# Substitutions in a helical minibinder against ferrous iron transport protein A

This site on ferrous iron transport protein A, from Gammaproteobacteria, asks a binder to cover nonpolar side chains and exposed backbone that lie among arginines and acidic residues. Covering one kind of group risks cutting a charged neighbour off from water. The starting design is a 64-residue minibinder that lays two helices across this mixed surface.

Target sequence: MLDSQHARCRNKITLAREIGLDELPNGCGSEIRAVKGEGRVSRELLTLGLVPGVRVRVLRRGIGGDPLEIVAGGHPLCLRRDQSRMIRVVAASDES

Starting design: MSEELKEEVEWYKRIKKNNAKHIKEKYKKAKSEEQKKFVEEAKKDNDKKLDKYGKKLEKLVEED

All structures, and every gain, loss or preservation of binding, are computed rather than measured. Each mutant is made from the working design, the best so far, and compared with it.

## Alanine 42 to valine

Changing alanine 42 to valine in the binder's second helix leaves predicted affinity about the same. Alanine rests against target Leu48; valine also reaches target Glu44, which trades a contact with binder Asp45 for one with binder Phe38. There seems to be room for a branched side chain but little reward, and Ala42 stays.

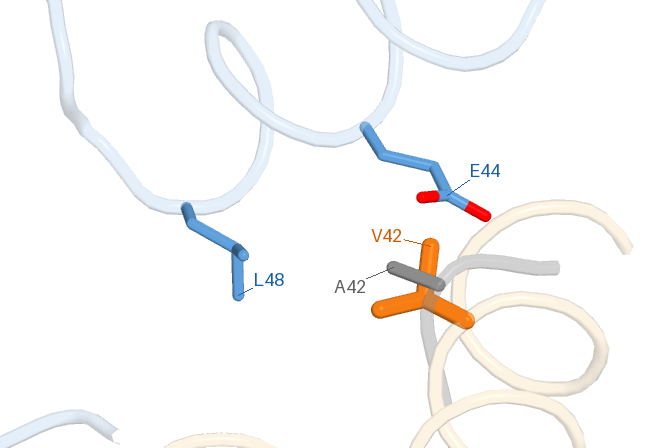
Alanine 42 to valine beside target Glu44 and Leu48, with the old side chain gray, the new one orange and target residues blue. These views use one predicted model apiece and draw its polar contacts as dashes; only those that persist from model to model count as bonds in the text.

## Tyrosine 53 to lysine

The tyrosine 53 to lysine mutant underperforms severely in silico and is dropped. From the second helix, tyrosine covers target loop residues Gly62, Asp66 and Pro67 and hydrogen-bonds to the backbone of target Ile63. With lysine, the binder cannot be placed reliably, perhaps because a flexible, charged chain cannot replace the broad ring.

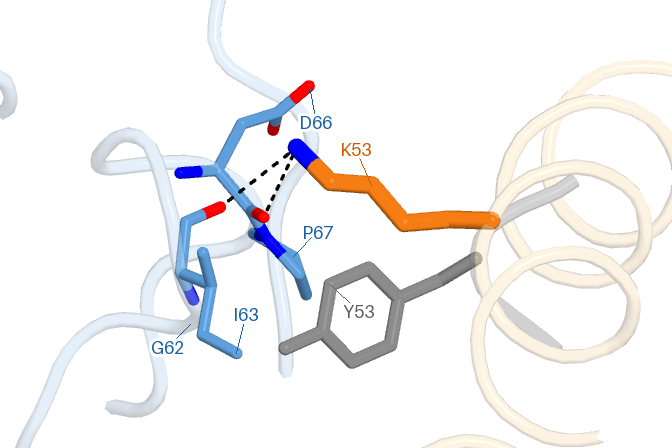
Tyrosine 53 to lysine, with target Gly62, Ile63, Asp66 and Pro67.

## Glutamate 8 to glutamine

Predicted affinity is far lower with glutamate 8 to glutamine, in the first helix. Glutamate forms a salt bridge with target Arg60, touches target Ile63 and hydrogen-bonds to its backbone. The mutant yields no dependable bound structure. Since glutamine is similar in size, the missing charge is the likely cause, and Glu8 is retained.

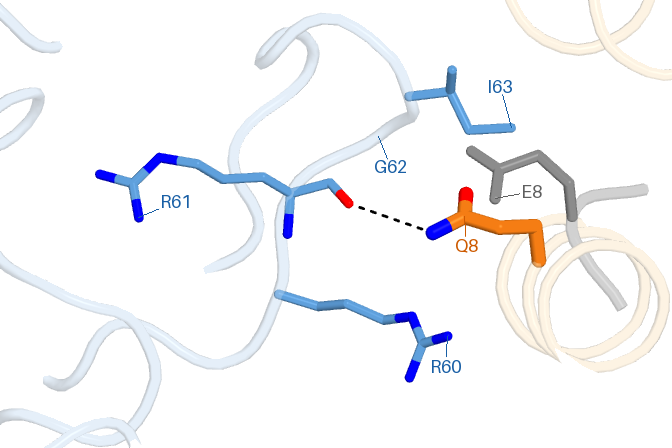
Glutamate 8 to glutamine, with target Arg60, Arg61, Gly62 and Ile63.

## Isoleucine 15 to tryptophan

Isoleucine 15 to tryptophan, also in the first helix, underperforms by a wide margin in silico and is discarded. Isoleucine sits against target Glu69 and Cys78, both on strands. The mutant's position on the target is uncertain, but a reasonable inference is that the indole is too bulky here.

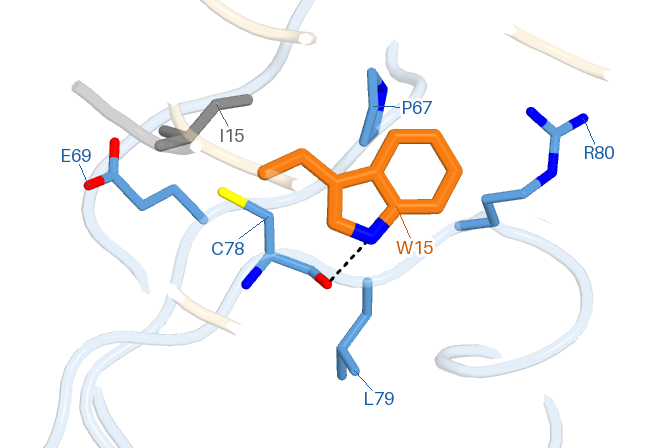
Isoleucine 15 to tryptophan, with target Pro67, Glu69, Cys78, Leu79 and Arg80.

## Glutamate 41 to tyrosine

With glutamate 41 to tyrosine, in the second helix, predicted affinity is lower, so Glu41 remains. A salt bridge to target Arg43 gives way to ring packing against target Arg40 and Glu44, and binder Asp45 no longer packs against that glutamate. In this mutant, the new contacts apparently do not repay what is lost.

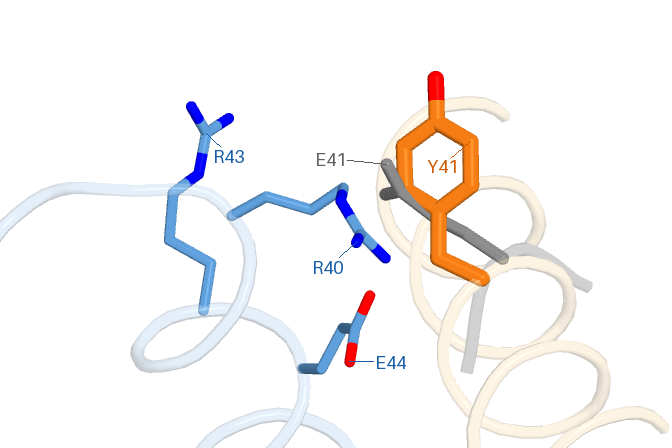
Glutamate 41 to tyrosine, with target Arg40, Arg43 and Glu44.

## Phenylalanine 38 to histidine

Phenylalanine 38 to histidine, in the second helix, outperforms the working design in silico and is carried forward. Both rings lie against Arg43 and Thr47 on the target's helix, while target Leu77 shifts its contact from binder His22 to binder Asn19. A smaller, more polar ring may suit arginine and threonine better, though the contacts do not clearly explain the gain.

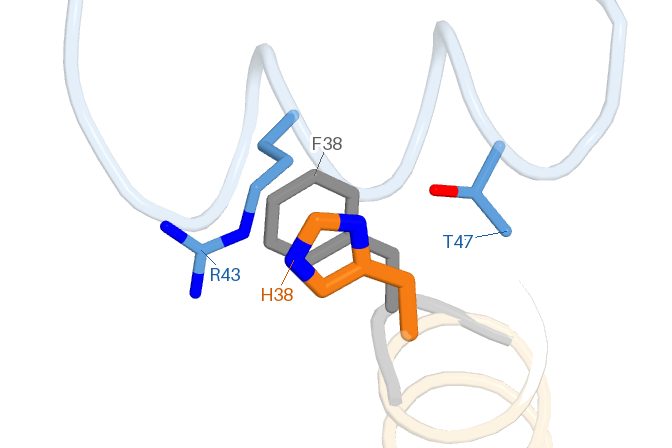
Phenylalanine 38 to histidine, with target Arg43 and Thr47.

## Aspartate 45 to serine

Aspartate 45 to serine makes little difference to predicted affinity and is not adopted. This second-helix aspartate sits against the like-charged target Glu44, whereas serine hydrogen-bonds to target Glu44 and Arg80. Binder His38 loses touch with target Thr47, however, which may offset any relief of repulsion.

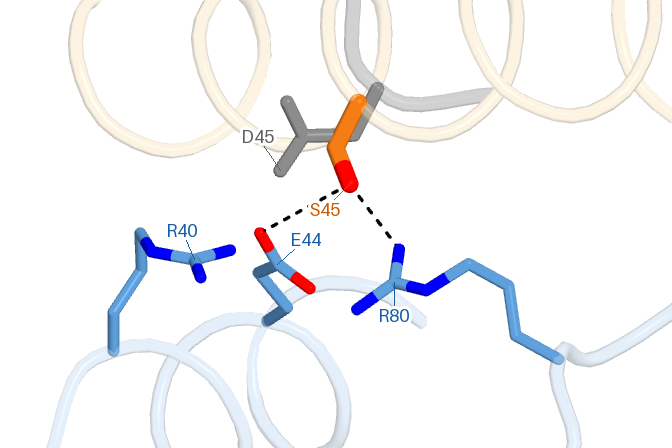
Aspartate 45 to serine, with target Arg40, Glu44 and Arg80.

## Lysine 49 to methionine

Predicted affinity is higher for lysine 49 to methionine, which joins His38 in the working design's second helix. Lysine lies against target Leu79 and Arg80, bringing its positive charge close to the arginine's. Methionine keeps both contacts and adds target Cys78. Elsewhere, binder His22 gains packing with target Leu48, and binder Lys56 with target Ile63. The benefit probably comes from keeping a long side chain while removing a repelling charge.

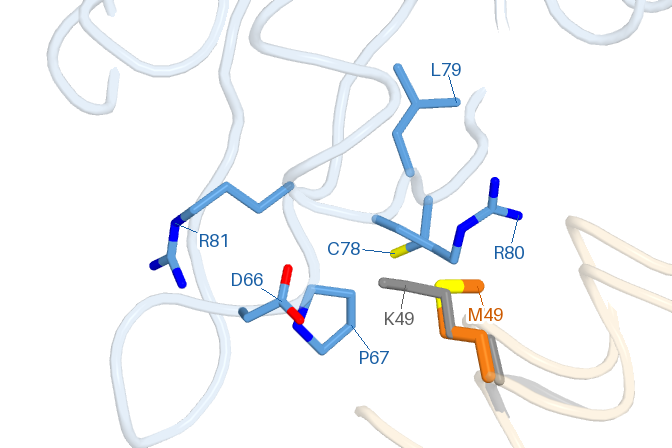
Lysine 49 to methionine, with target Asp66, Pro67, Cys78, Leu79, Arg80 and Arg81.

## Aspartate 45 to serine

In the updated working design, aspartate 45 to serine is again neutral in silico. Here aspartate has a salt bridge to target Arg40 as well as its close approach to target Glu44. Serine exchanges these for hydrogen bonds to target Glu44 and Arg80, and binder His22 loses its packing with target Leu48. The trade looks even, and Asp45 stays.

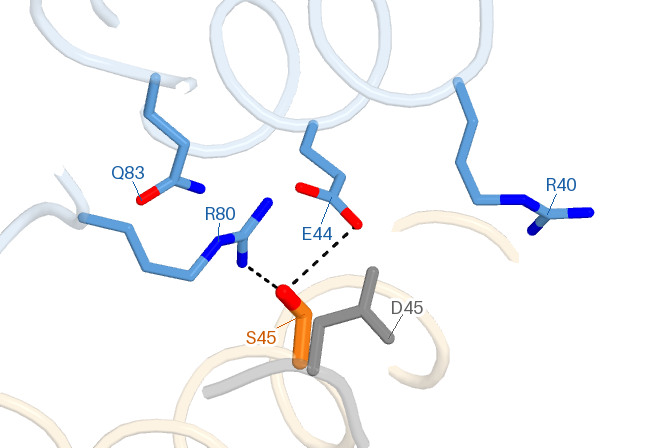
Aspartate 45 to serine, with target Arg40, Glu44, Arg80 and Gln83.

## Tyrosine 53 to asparagine

Tyrosine 53 to asparagine sharply lowers predicted affinity and is set aside. Asparagine only grazes target Asp66, giving up tyrosine's packing with target Gly62 and Pro67 and its hydrogen bond to the target Ile63 backbone. Binder Lys56 also releases that isoleucine, although binder Met49 now reaches the proline. Together with the lysine mutant, this suggests that the loop favors tyrosine's reach and flat surface.

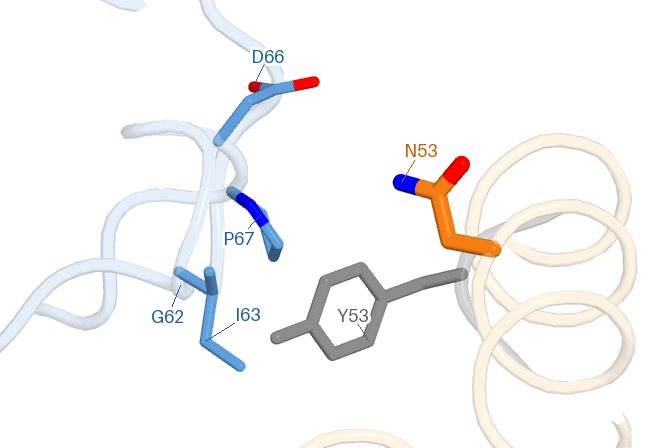
Tyrosine 53 to asparagine, with target Gly62, Ile63, Asp66 and Pro67.

## Lysine 26 to leucine

The lysine 26 to leucine mutant roughly matches the working design in silico and is not kept. Either side chain reaches from the first helix to target Leu48, so lysine's hydrocarbon stem may already suffice. Binder His22 gains target His75, while binder Asn19 loses its contacts with target Leu77 and Cys78, including a backbone hydrogen bond.

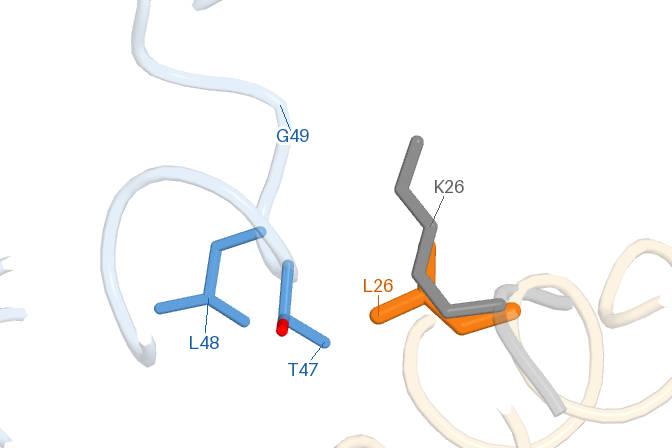
Lysine 26 to leucine, with target Thr47, Leu48 and Gly49.

## Alanine 42 to valine

With His38 and Met49 in the binder, alanine 42 to valine still leaves predicted affinity essentially unchanged. Alanine now only brushes target Glu44 and Leu48; valine settles against both and against target Thr47. Binder His38 loses that threonine, while binder His22 gains target Leu77 and binder Glu41 gains target Arg40. The added contact brings no evident advantage, so alanine remains.

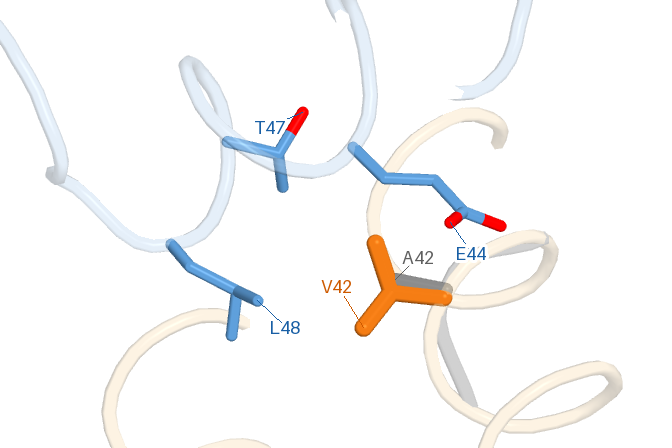
Alanine 42 to valine, with target Glu44, Thr47 and Leu48.

## Lysine 44 to arginine

Predicted affinity holds about steady with lysine 44 to arginine, in the second helix. Lysine has no persistent partner on the target, and arginine merely comes near the like-charged target Arg40. The position appears peripheral, and the working design keeps Lys44.

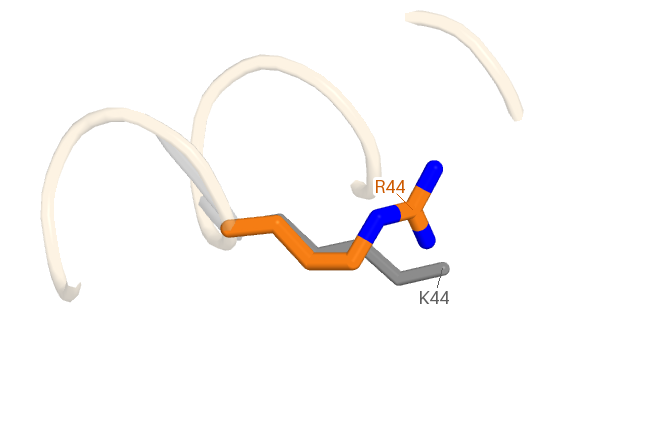
Lysine 44 to arginine, with no target residue near enough to draw.

## Alanine 42 to lysine

Alanine 42 to lysine underperforms heavily in silico and is rejected. Lysine packs against target Leu48, which alanine only skims, but forms no salt bridge with target Glu44. Binder Glu8 and Asn19 lose their hydrogen bonds to the target backbone, binder Arg14 approaches the like-charged target Arg60, and binder His22 picks up target His75 and Leu77. Since valine is tolerated, lysine's length or charge may be displacing the binder.

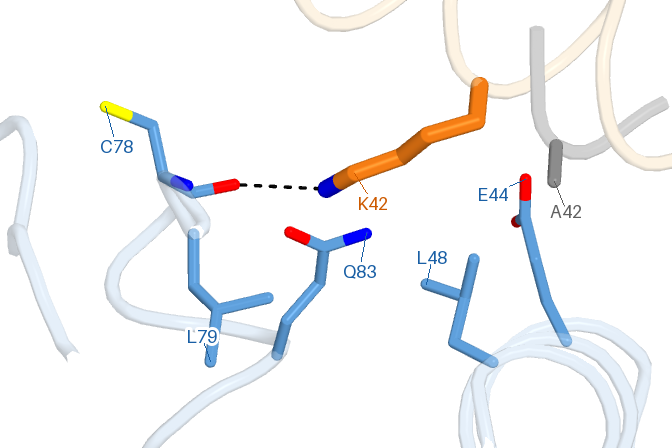
Alanine 42 to lysine, with target Glu44, Leu48, Cys78, Leu79 and Gln83.

## Leucine 60 to isoleucine

Near the end of the second helix, leucine 60 to isoleucine performs on a par with the working design in silico. Contact with target Ile63 becomes faint, binder Met49 gains target Pro67, and target Leu77 passes from binder Asn19 to His22. Either nonpolar isomer seems adequate, and Leu60 stays.

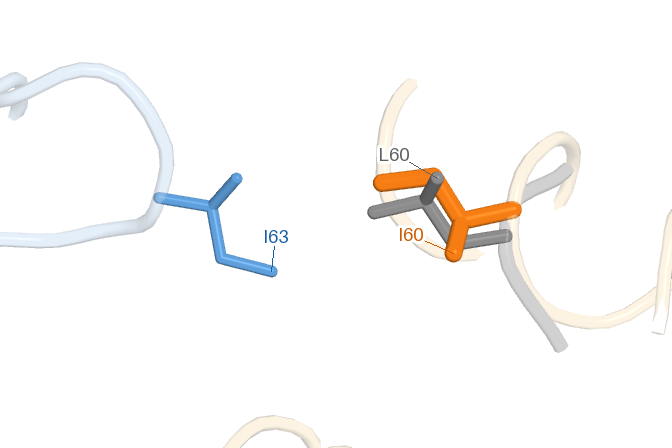
Leucine 60 to isoleucine, with target Ile63.

## Leucine 57 to serine

Predicted affinity is much lower with leucine 57 to serine, so this second-helix leucine is retained. Leucine makes only glancing contact with target Ile63, and serine has no lasting target contact. Binder Glu8 loses its hydrogen bond to that isoleucine's backbone, while binder Met49 gains target Pro67. These changes hardly explain so large a drop; leucine may instead brace the binder's own helices.

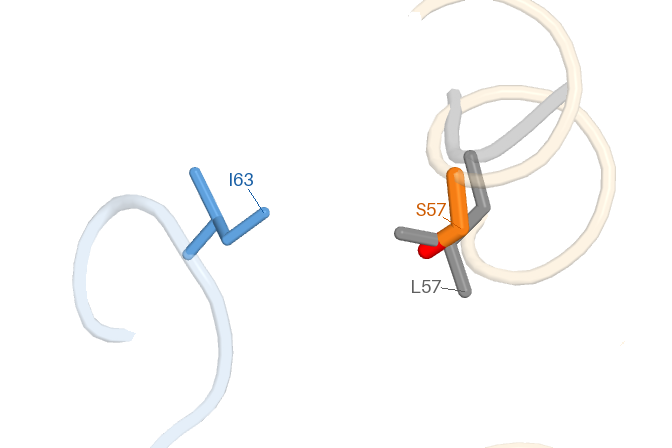
Leucine 57 to serine, with target Ile63.

## Glutamate 41 to phenylalanine

Glutamate 41 to phenylalanine comes out about level in silico and is not adopted. The salt bridge to target Arg43 is replaced by packing against target Arg40, which loses its own salt bridge to binder Asp45. Binder Ala42 settles onto target Glu44 and Leu48, and binder His22 shifts its packing from target Leu48 to His75. The Arg43 bridge thus seems dispensable, so its loss alone is unlikely to explain the tyrosine result. Tyrosine's hydroxyl or the different working design could account for the contrast.

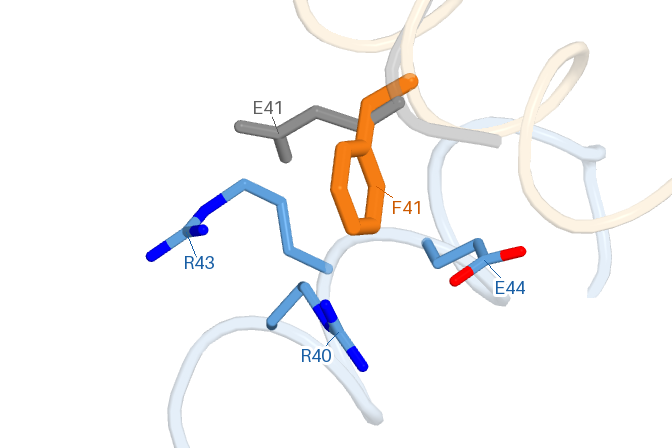
Glutamate 41 to phenylalanine, with target Arg40, Arg43 and Glu44.

## The resulting design and the target's preferences

The best design combines phenylalanine 38 to histidine with lysine 49 to methionine. Its predicted affinity is far higher than the starting design's, and its interface is modelled with confidence.

Final sequence: MSEELKEEVEWYKRIKKNNAKHIKEKYKKAKSEEQKKHVEEAKKDNDKMLDKYGKKLEKLVEED

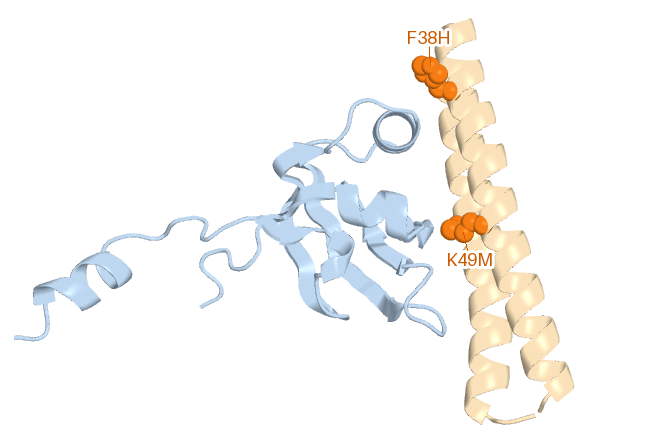
The whole final complex, with the target pale blue, the binder pale orange and the side chains that differ from the start as orange spheres.

The predictions favor a firm hold around the target loop from Gly62 to Pro67, with a tyrosine at binder position 53 and a negative charge at position 8 facing target Arg60. Against the target's strands, they favor a moderately sized aliphatic residue at binder position 15 and a long, uncharged one at 49. On the target's helix, histidine is preferred to phenylalanine at binder position 38. Binder Trp11 also packs broadly, and binder Asn19, His22 and Lys56 hydrogen-bond to the target backbone, though no substitution tests these residues.

Binder position 42 is best kept small, and 57 kept as leucine despite its slight target contact. Binder positions 26, 44, 45 and 60 accept the substitutions tried without predicted gain, as does 41 with phenylalanine. The predictions argue against giving the binder glutamine at 8, tryptophan at 15, tyrosine at 41, lysine at 42 or 49, lysine or asparagine at 53, or serine at 57.